Engineer: The target is a DUF1353 domain-containing protein from Alphaproteobacteria.

Target sequence: MERFPDELVLRKLNGSEWEVQARFRYWSARLLWWIEVPAGFTTDLASIPWFGRWYVSVDGDHTKAAVVHDYLYTRASAATFPSLTRREADRVFREALRLRGVGPIKTWIMYAAVRIGGGRMYRDE

Starting nanobody, numbered sequentially along its chain: QVQLQESGGGLVQAGGSLRLSCAASERISSDYLMGWFRQGPGKEREFAAAINWRVGATYYADSVKGRFTISRDNDKNTVYLQMNSLKPDDTAVYYCAAGRPSPSSDITSDIDYDYWGQGTQVTVSS

The predicted pose of the binder on its target:
């Protein structure tokens, strides 16, 4: 019963953006639903704070959680989650980090970072 | 044991609209997925739309996307299916269903829903 059943495959674009190459799914126990990040989704991995740059890889403990979180912040995800609040999206991020084995202190710090820094960007795209 | 009762079916002309309701006999736990299925004449029952109770996440069959809207009312313990731009092909018995979602379940498969209503007939005339 895998909650991250897909490999995350990212291609670096020009500039600071990455593109998801194949459908990438996460089962959220908080939402009781699959979050499906489509192929072609682009992100600058804004959910990874600057101190997390050393973990930017396809299988970094937090990278999968960050891609899911970046997707939930977009208007495209509202087709599936029309009433999802920023607070719930951030809690899904925390859930996913813990599932990936990110320690409780790091999880807390990353969660706090998105709570503080994410408000203006939520569902702007 | 959850009991489901559909209502709102009837006869409508093509291009028209109809709103189906599905009332649950008990308070719906936040763990439930609620769905609408339909079975047209001589066809197998097929998925139309689903909504989870937890956060209102929705999913639609391609054949109804953009025309049908599923919604919920927590206070009334009721799920709605708003059907717009109806076509004769939408003629079917519409069933409300409930189940508990898991990573291994398929929200479009009727075998993953445990509780079913009796169905309500929708007929779209040309």
């Amino acid at each position: 019963m895998e909650r991250f059943p897909d490999e995350l495959v990212l291609r670096k674009l020009n500039g600071s953006e990455w593109e998801v190459q194949a459908r990438f799914r996460y089962w959220s126990a908080r939402l009781l639903w699959w979050i499906e990040v489509p192929a072609g989704f682009t992100t600058d991995l804004a959910s990874i704070p600057w101190f997390g740059r050393w973990y930017v890889s396809v299988d970094g403990d937090h990278t999968k959680a960050a891609v899911v979180h970046d997707y939930l912040y977009t208007r495209a995800s509202a087709a599936t989650f029309p009433s999802l609040t920023r607070r719930e999206a951030d809690r899904v991020f925390r859930e996913a980090l813990r599932l990936r084995g990110v320690g409780p202190i790091k999880t807390w710090i990353m969660y706090a970072a998105v709570r503080i820094g994410g408000g203006r960007m939520y569902r702007d795209e | 044991q959850v009991q489901l009762q559909e209502s709102g079916g009837g006869l409508v002309q093509a291009g028209g609209s109809l709103r189906l309701s599905c009332a649950a006999s008990e308070r719906i736990s936040s763990d439930y997925l609620m769905g609408w299925f339909r079975q047209g004449p001589g066809k197998e029952r097929e998925f139309a739309a689903a909504i989870n109770w937890r956060v209102g996440a929705t999913y639609y069959a391609d054949s109804v996307k953009g025309r049908f809207t599923i919604s919920r009312d927590n206070d009334k313990n009721t799920v709605y299916l708003q059907m717009n731009s109806l076509k004769p092909d939408d003629t079917a018995v519409y069933y409300c269903a409930a189940g508990r979602p898991s990573p291994s379940s398929d929200i479009t498969s009727d075998i993953d829903y445990d509780y079913w209503g009796q169905g309500t007939q929708v007929t779209v005339s040309s």

Analyst: Every structure and change in binding here is predicted rather than measured.

Engineer: Is R54Y/P103E in the nanobody a favourable change for binding?

Analyst: No, it is predicted to be highly unfavourable. In the starting binder, R54 in CDR2 hydrogen-bonds to the target's R30 backbone and lies against its L31 and L32. P103 in CDR3 rests on the target's M1, W27 and W34. The mutant has no reliable modelled position. A charged glutamate may suit that greasy patch poorly, but either mutation could be responsible.

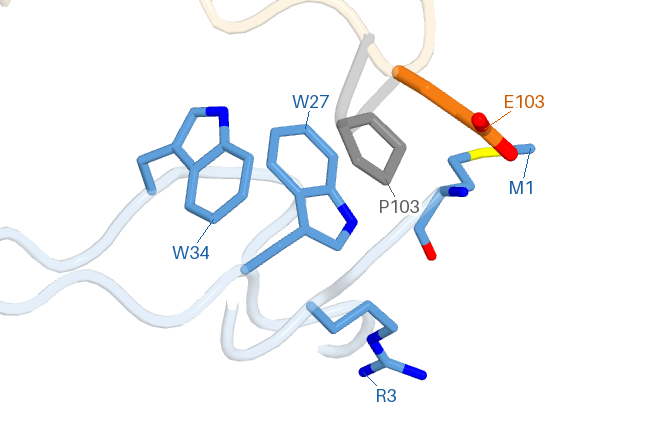
P103E laid onto the earlier design's pose, with the old side chain gray, the new one orange, and target M1, R3, W27 and W34 blue. Here and below, any dashes link polar atoms that lie close in one sampled model; a bond that most other predictions lack is treated as absent in the text.

Engineer: Is N52S a neutral change as far as binding goes?

Analyst: Yes, it is predicted to be about neutral, so the starting design stays. The CDR2 asparagine hydrogen-bonds to the target's backbone at L31 and L32 and touches its W33. Serine keeps only the tryptophan contact, which suggests those bonds add little overall.

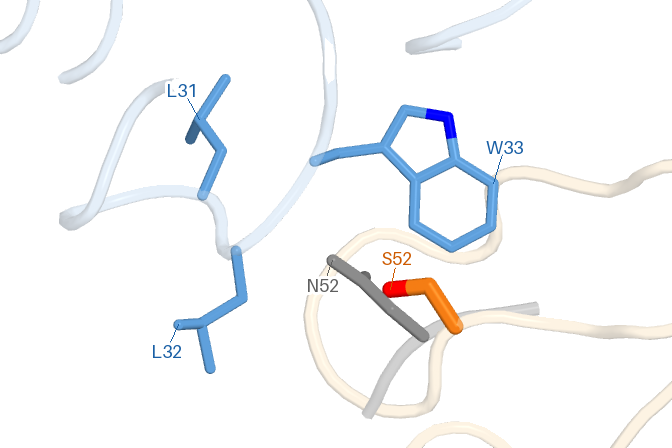
N52S beside target L31, L32 and W33.

Engineer: Is binding lower or higher after V55R/T58Y?

Analyst: Much lower, by prediction. In CDR2, V55 leans on target L31, while T58 hydrogen-bonds to the backbone of target A79 and T80. Both replacements are bulkier and might crowd this edge, but the mutant cannot be placed with confidence, so the cause is unresolved.

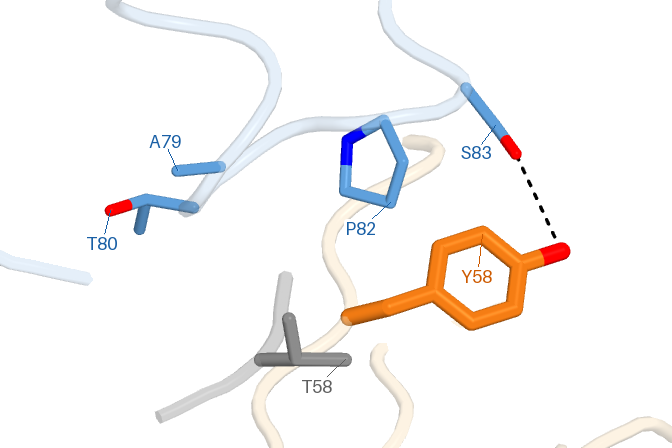
T58Y with target A79, T80, P82 and S83.

Engineer: Does S102Y give the target a stronger partner than the best design so far?

Analyst: No, the prediction is a weaker one. S102 in CDR3 only grazes target W27, and no dependable arrangement emerges with tyrosine. The ring may not fit there, though the contacts do not establish that.

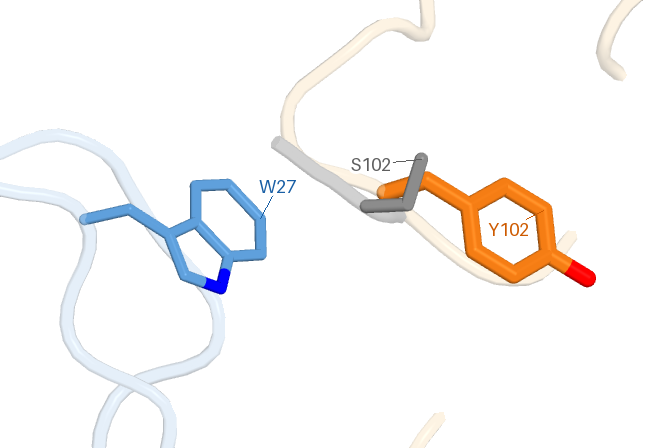
S102Y near target W27.

Engineer: Should L33V go into the affinity-maturation round?

Analyst: Yes, it is predicted to boost binding, and this mutant becomes the best design so far. Binder residue 33, in CDR1, sits against target W33 as either leucine or valine. Elsewhere, binder S104 gains contact with target M1. The shorter hydrophobic side chain may let the loops settle better around the large tryptophan.

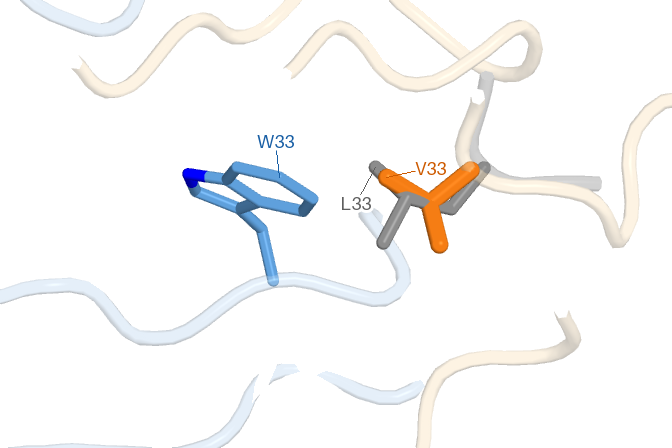
Binder L33V against target W33.

Engineer: Would the V33L/P103S mutant bind less well than that valine design?

Analyst: Yes, it is expected to bind far less well. It undoes the helpful shortening beside target W33 and removes the proline that meets target M1, W27 and W34. Its placement is uncertain. A small polar serine probably covers that patch poorly, but its effect cannot be separated from the reversion.

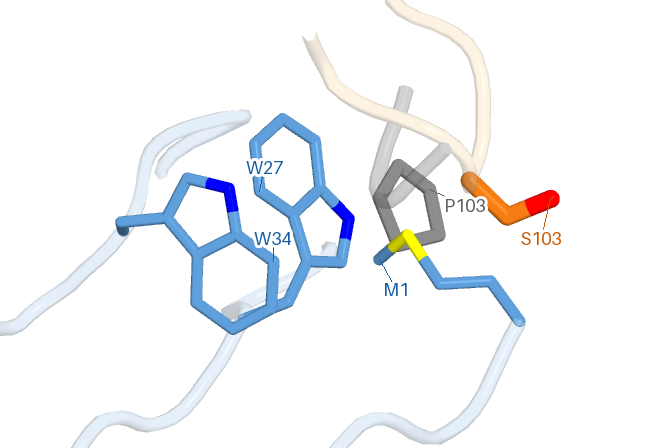
P103S with target M1, W27 and W34.

Engineer: Is V33F/G56L a favourable change?

Analyst: No, the prediction is strongly unfavourable. Phenylalanine still meets target W33. G56 in CDR2 skims target T80 and P82, whereas leucine skims P82 and S83. Binder V55 gains contact with target F81, and binder Y59 both touches and hydrogen-bonds to target W33. However, binder T58 loses its hydrogen bonds to the target's A79 and T80 backbone. The added bulk may shift CDR2 at a cost the new contacts cannot repay.

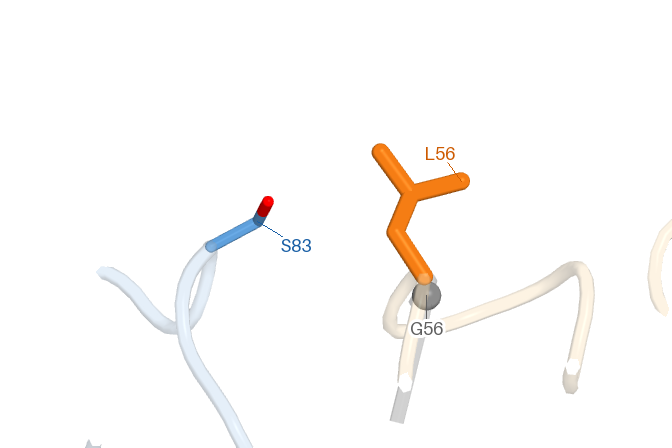
G56L near target S83.

Engineer: Is G56Y alone neutral for binding?

Analyst: No, it is computed to be detrimental. Tyrosine lies against target P82, which glycine hardly reaches, but binder T58 loses its bond to the target's A79 backbone. Glycine's small size or backbone freedom may be what keeps this loop seated.

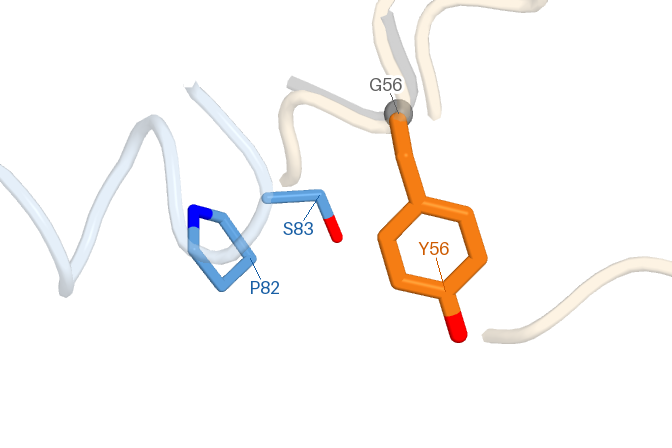
G56Y beside target P82 and S83.

Engineer: Is binding lower or higher after R54I/S104L?

Analyst: Predicted binding is far lower. Isoleucine cannot make the side-chain hydrogen bonds that arginine offers near the target's R30 backbone, and leucine replaces the CDR3 serine touching target M1. With no trustworthy model of the mutant complex, neither mutation can be singled out.

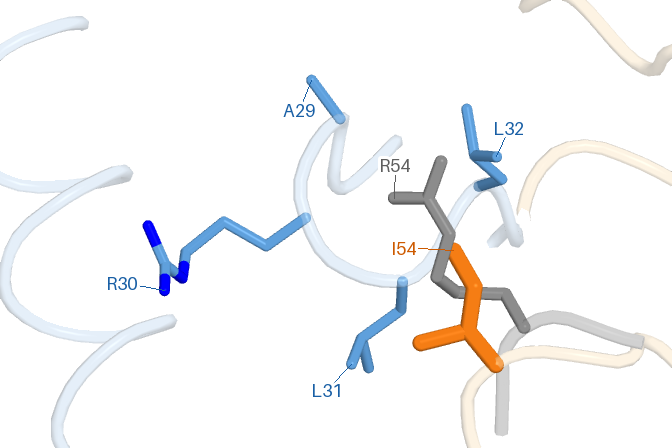
R54I with target A29, R30, L31 and L32.

Engineer: Does G56M make a stronger partner than the best design so far?

Analyst: No, it is predicted to make a weaker one. Methionine only brushes target T80, P82 and S83. Meanwhile, binder N52 loses its bond to the target's L32 backbone, and binder S104 loses its hold on target M1. Even a flexible side chain seems to disturb the fit that glycine allows.

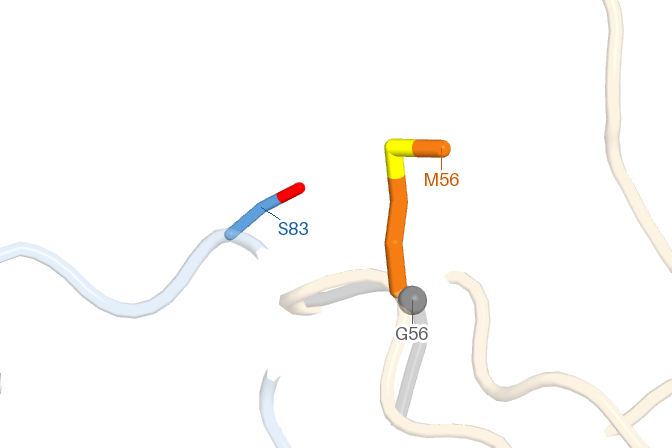
G56M near target S83.

Engineer: Should S30I/R54I go into affinity maturation?

Analyst: No, it is expected to undermine binding. Binder residue 30, in CDR1, scarcely reaches target L32 before or after. At 54, isoleucine gives up the bond to the target's R30 backbone and the close contact with its L31 and L32. Binder N52 also loses its bond to target L32. Removing arginine looks the likelier cause, although no mutant isolates it.

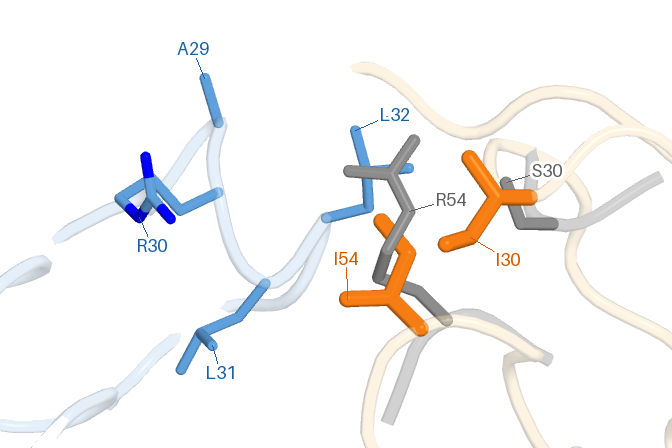
R54I and S30I with target A29, R30, L31 and L32.

Engineer: Would the Y59L mutant bind less well than the best design so far?

Analyst: No, it is predicted to bind about as well, and L33V remains the only mutation carried forward. Either side chain at this CDR2 position makes only glancing contact with target W33. The bond from binder N52 to target L32 disappears, as does the contact between binder S104 and target M1. Those same losses therefore seem insufficient to explain G56M.

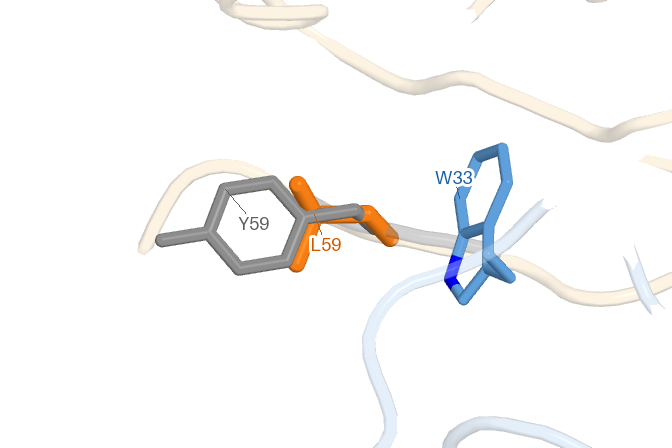
Y59L near target W33.

Engineer: Is V33A/P103M a favourable change for binding?

Analyst: Yes, it is predicted to be favourable, and both mutations are carried forward. Alanine keeps the contact with target W33, which binder P101 now also meets. Methionine retains proline's contacts with target M1, W27 and W34 and extends to E2 and R3, although binder S104 eases away from target M1. A long, flexible hydrophobic chain plausibly covers this patch better, while alanine may leave the tryptophan more room. Their separate contributions are unknown.

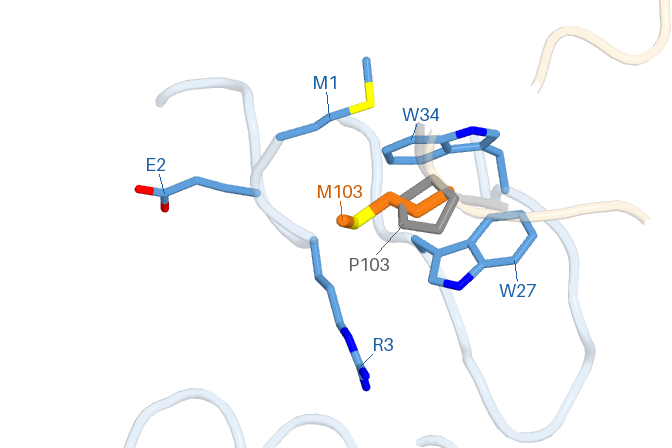
P103M with target M1, E2, R3, W27 and W34.

Engineer: On that design, is P101G/S104I neutral?

Analyst: No, it is predicted to be severely detrimental. In CDR3, P101 rests against target W33 and S104 lightly touches target M1. The mutant has no convincing bound arrangement. Glycine removes proline's ring and may loosen the loop, while isoleucine may crowd it, but the contacts cannot settle which matters.

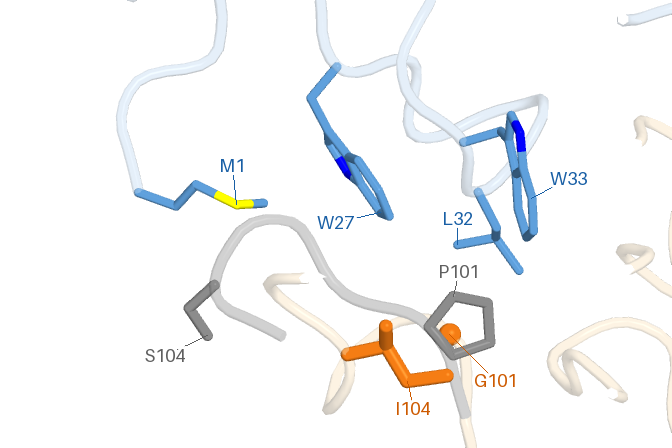
P101G and S104I with target M1, W27, L32 and W33.

Engineer: Is binding lower or higher after G56F/A57V?

Analyst: Much lower in the prediction. Phenylalanine merely grazes target S83. In CDR2, A57 nestles against target W33 and F81, whereas valine meets W33 and T80. Binder V55 and Y59 gain contacts with target F81 and W33 respectively, and binder M103 gains a backbone hydrogen bond to target W34. Against that, binder A33 leaves target W33, N52 loses its bond to the target's L31 backbone, and R54 leaves target L32. Extra bulk in CDR2 again appears to displace the binder.

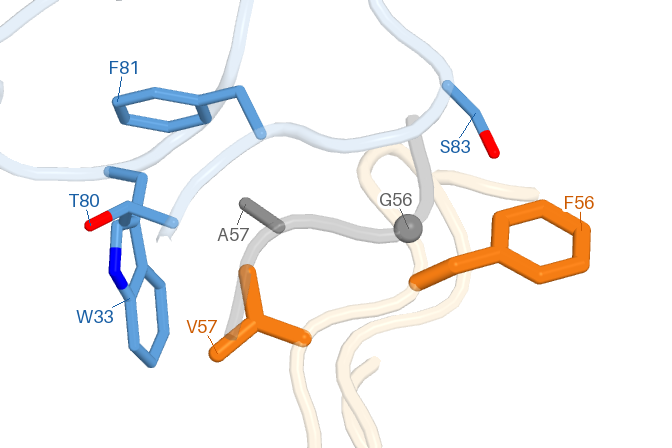
A57V and G56F with target W33, T80, F81 and S83.

Engineer: Which design is best overall?

Analyst: The one carrying L33A/P103M relative to the start. It is predicted to bind far better than the starting nanobody, and its interface is modelled with confidence.

Final sequence: QVQLQESGGGLVQAGGSLRLSCAASERISSDYAMGWFRQGPGKEREFAAAINWRVGATYYADSVKGRFTISRDNDKNTVYLQMNSLKPDDTAVYYCAAGRPSMSSDITSDIDYDYWGQGTQVTVSS

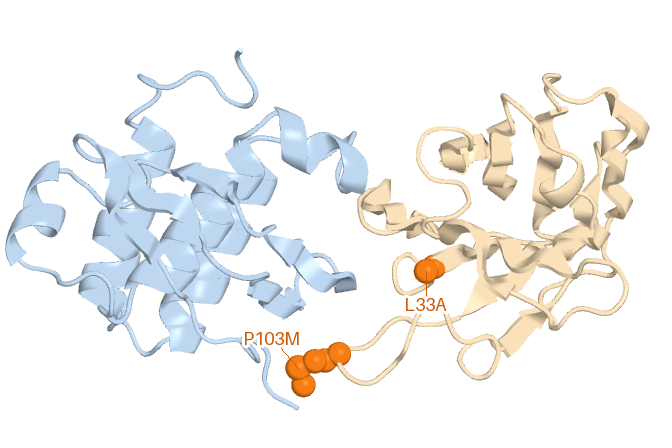
The whole final complex, with the target pale blue, the binder pale orange, and the L33A and P103M side chains as orange spheres.

Engineer: What does this target want from a binder?

Analyst: The predictions favour a close fit around target W33, formed by binder A33, N52, A57, P101 and I107, with a small nonpolar side chain at 33. Valine helps there on its own, and alanine helps in combination with methionine at 103, which spans the target's N-terminal residues, W27 and W34.

In CDR2, they favour keeping arginine at 54 and valine at 55 along the target's R30 to L32 stretch, glycine at 56, alanine at 57, and threonine at 58 bonded to the target's A79 and T80 backbone. Serine at 52 and leucine at 59 are tolerated without predicted gain.

They disfavour bulky side chains at binder position 56 and tyrosine at 102. Large residues at 33, polar ones at 103, and replacements of binder R54, V55, A57, T58, P101 or S104 also look risky, though that evidence comes mostly from paired mutations. New contacts seem to be worth little when they unseat the loops already holding the target.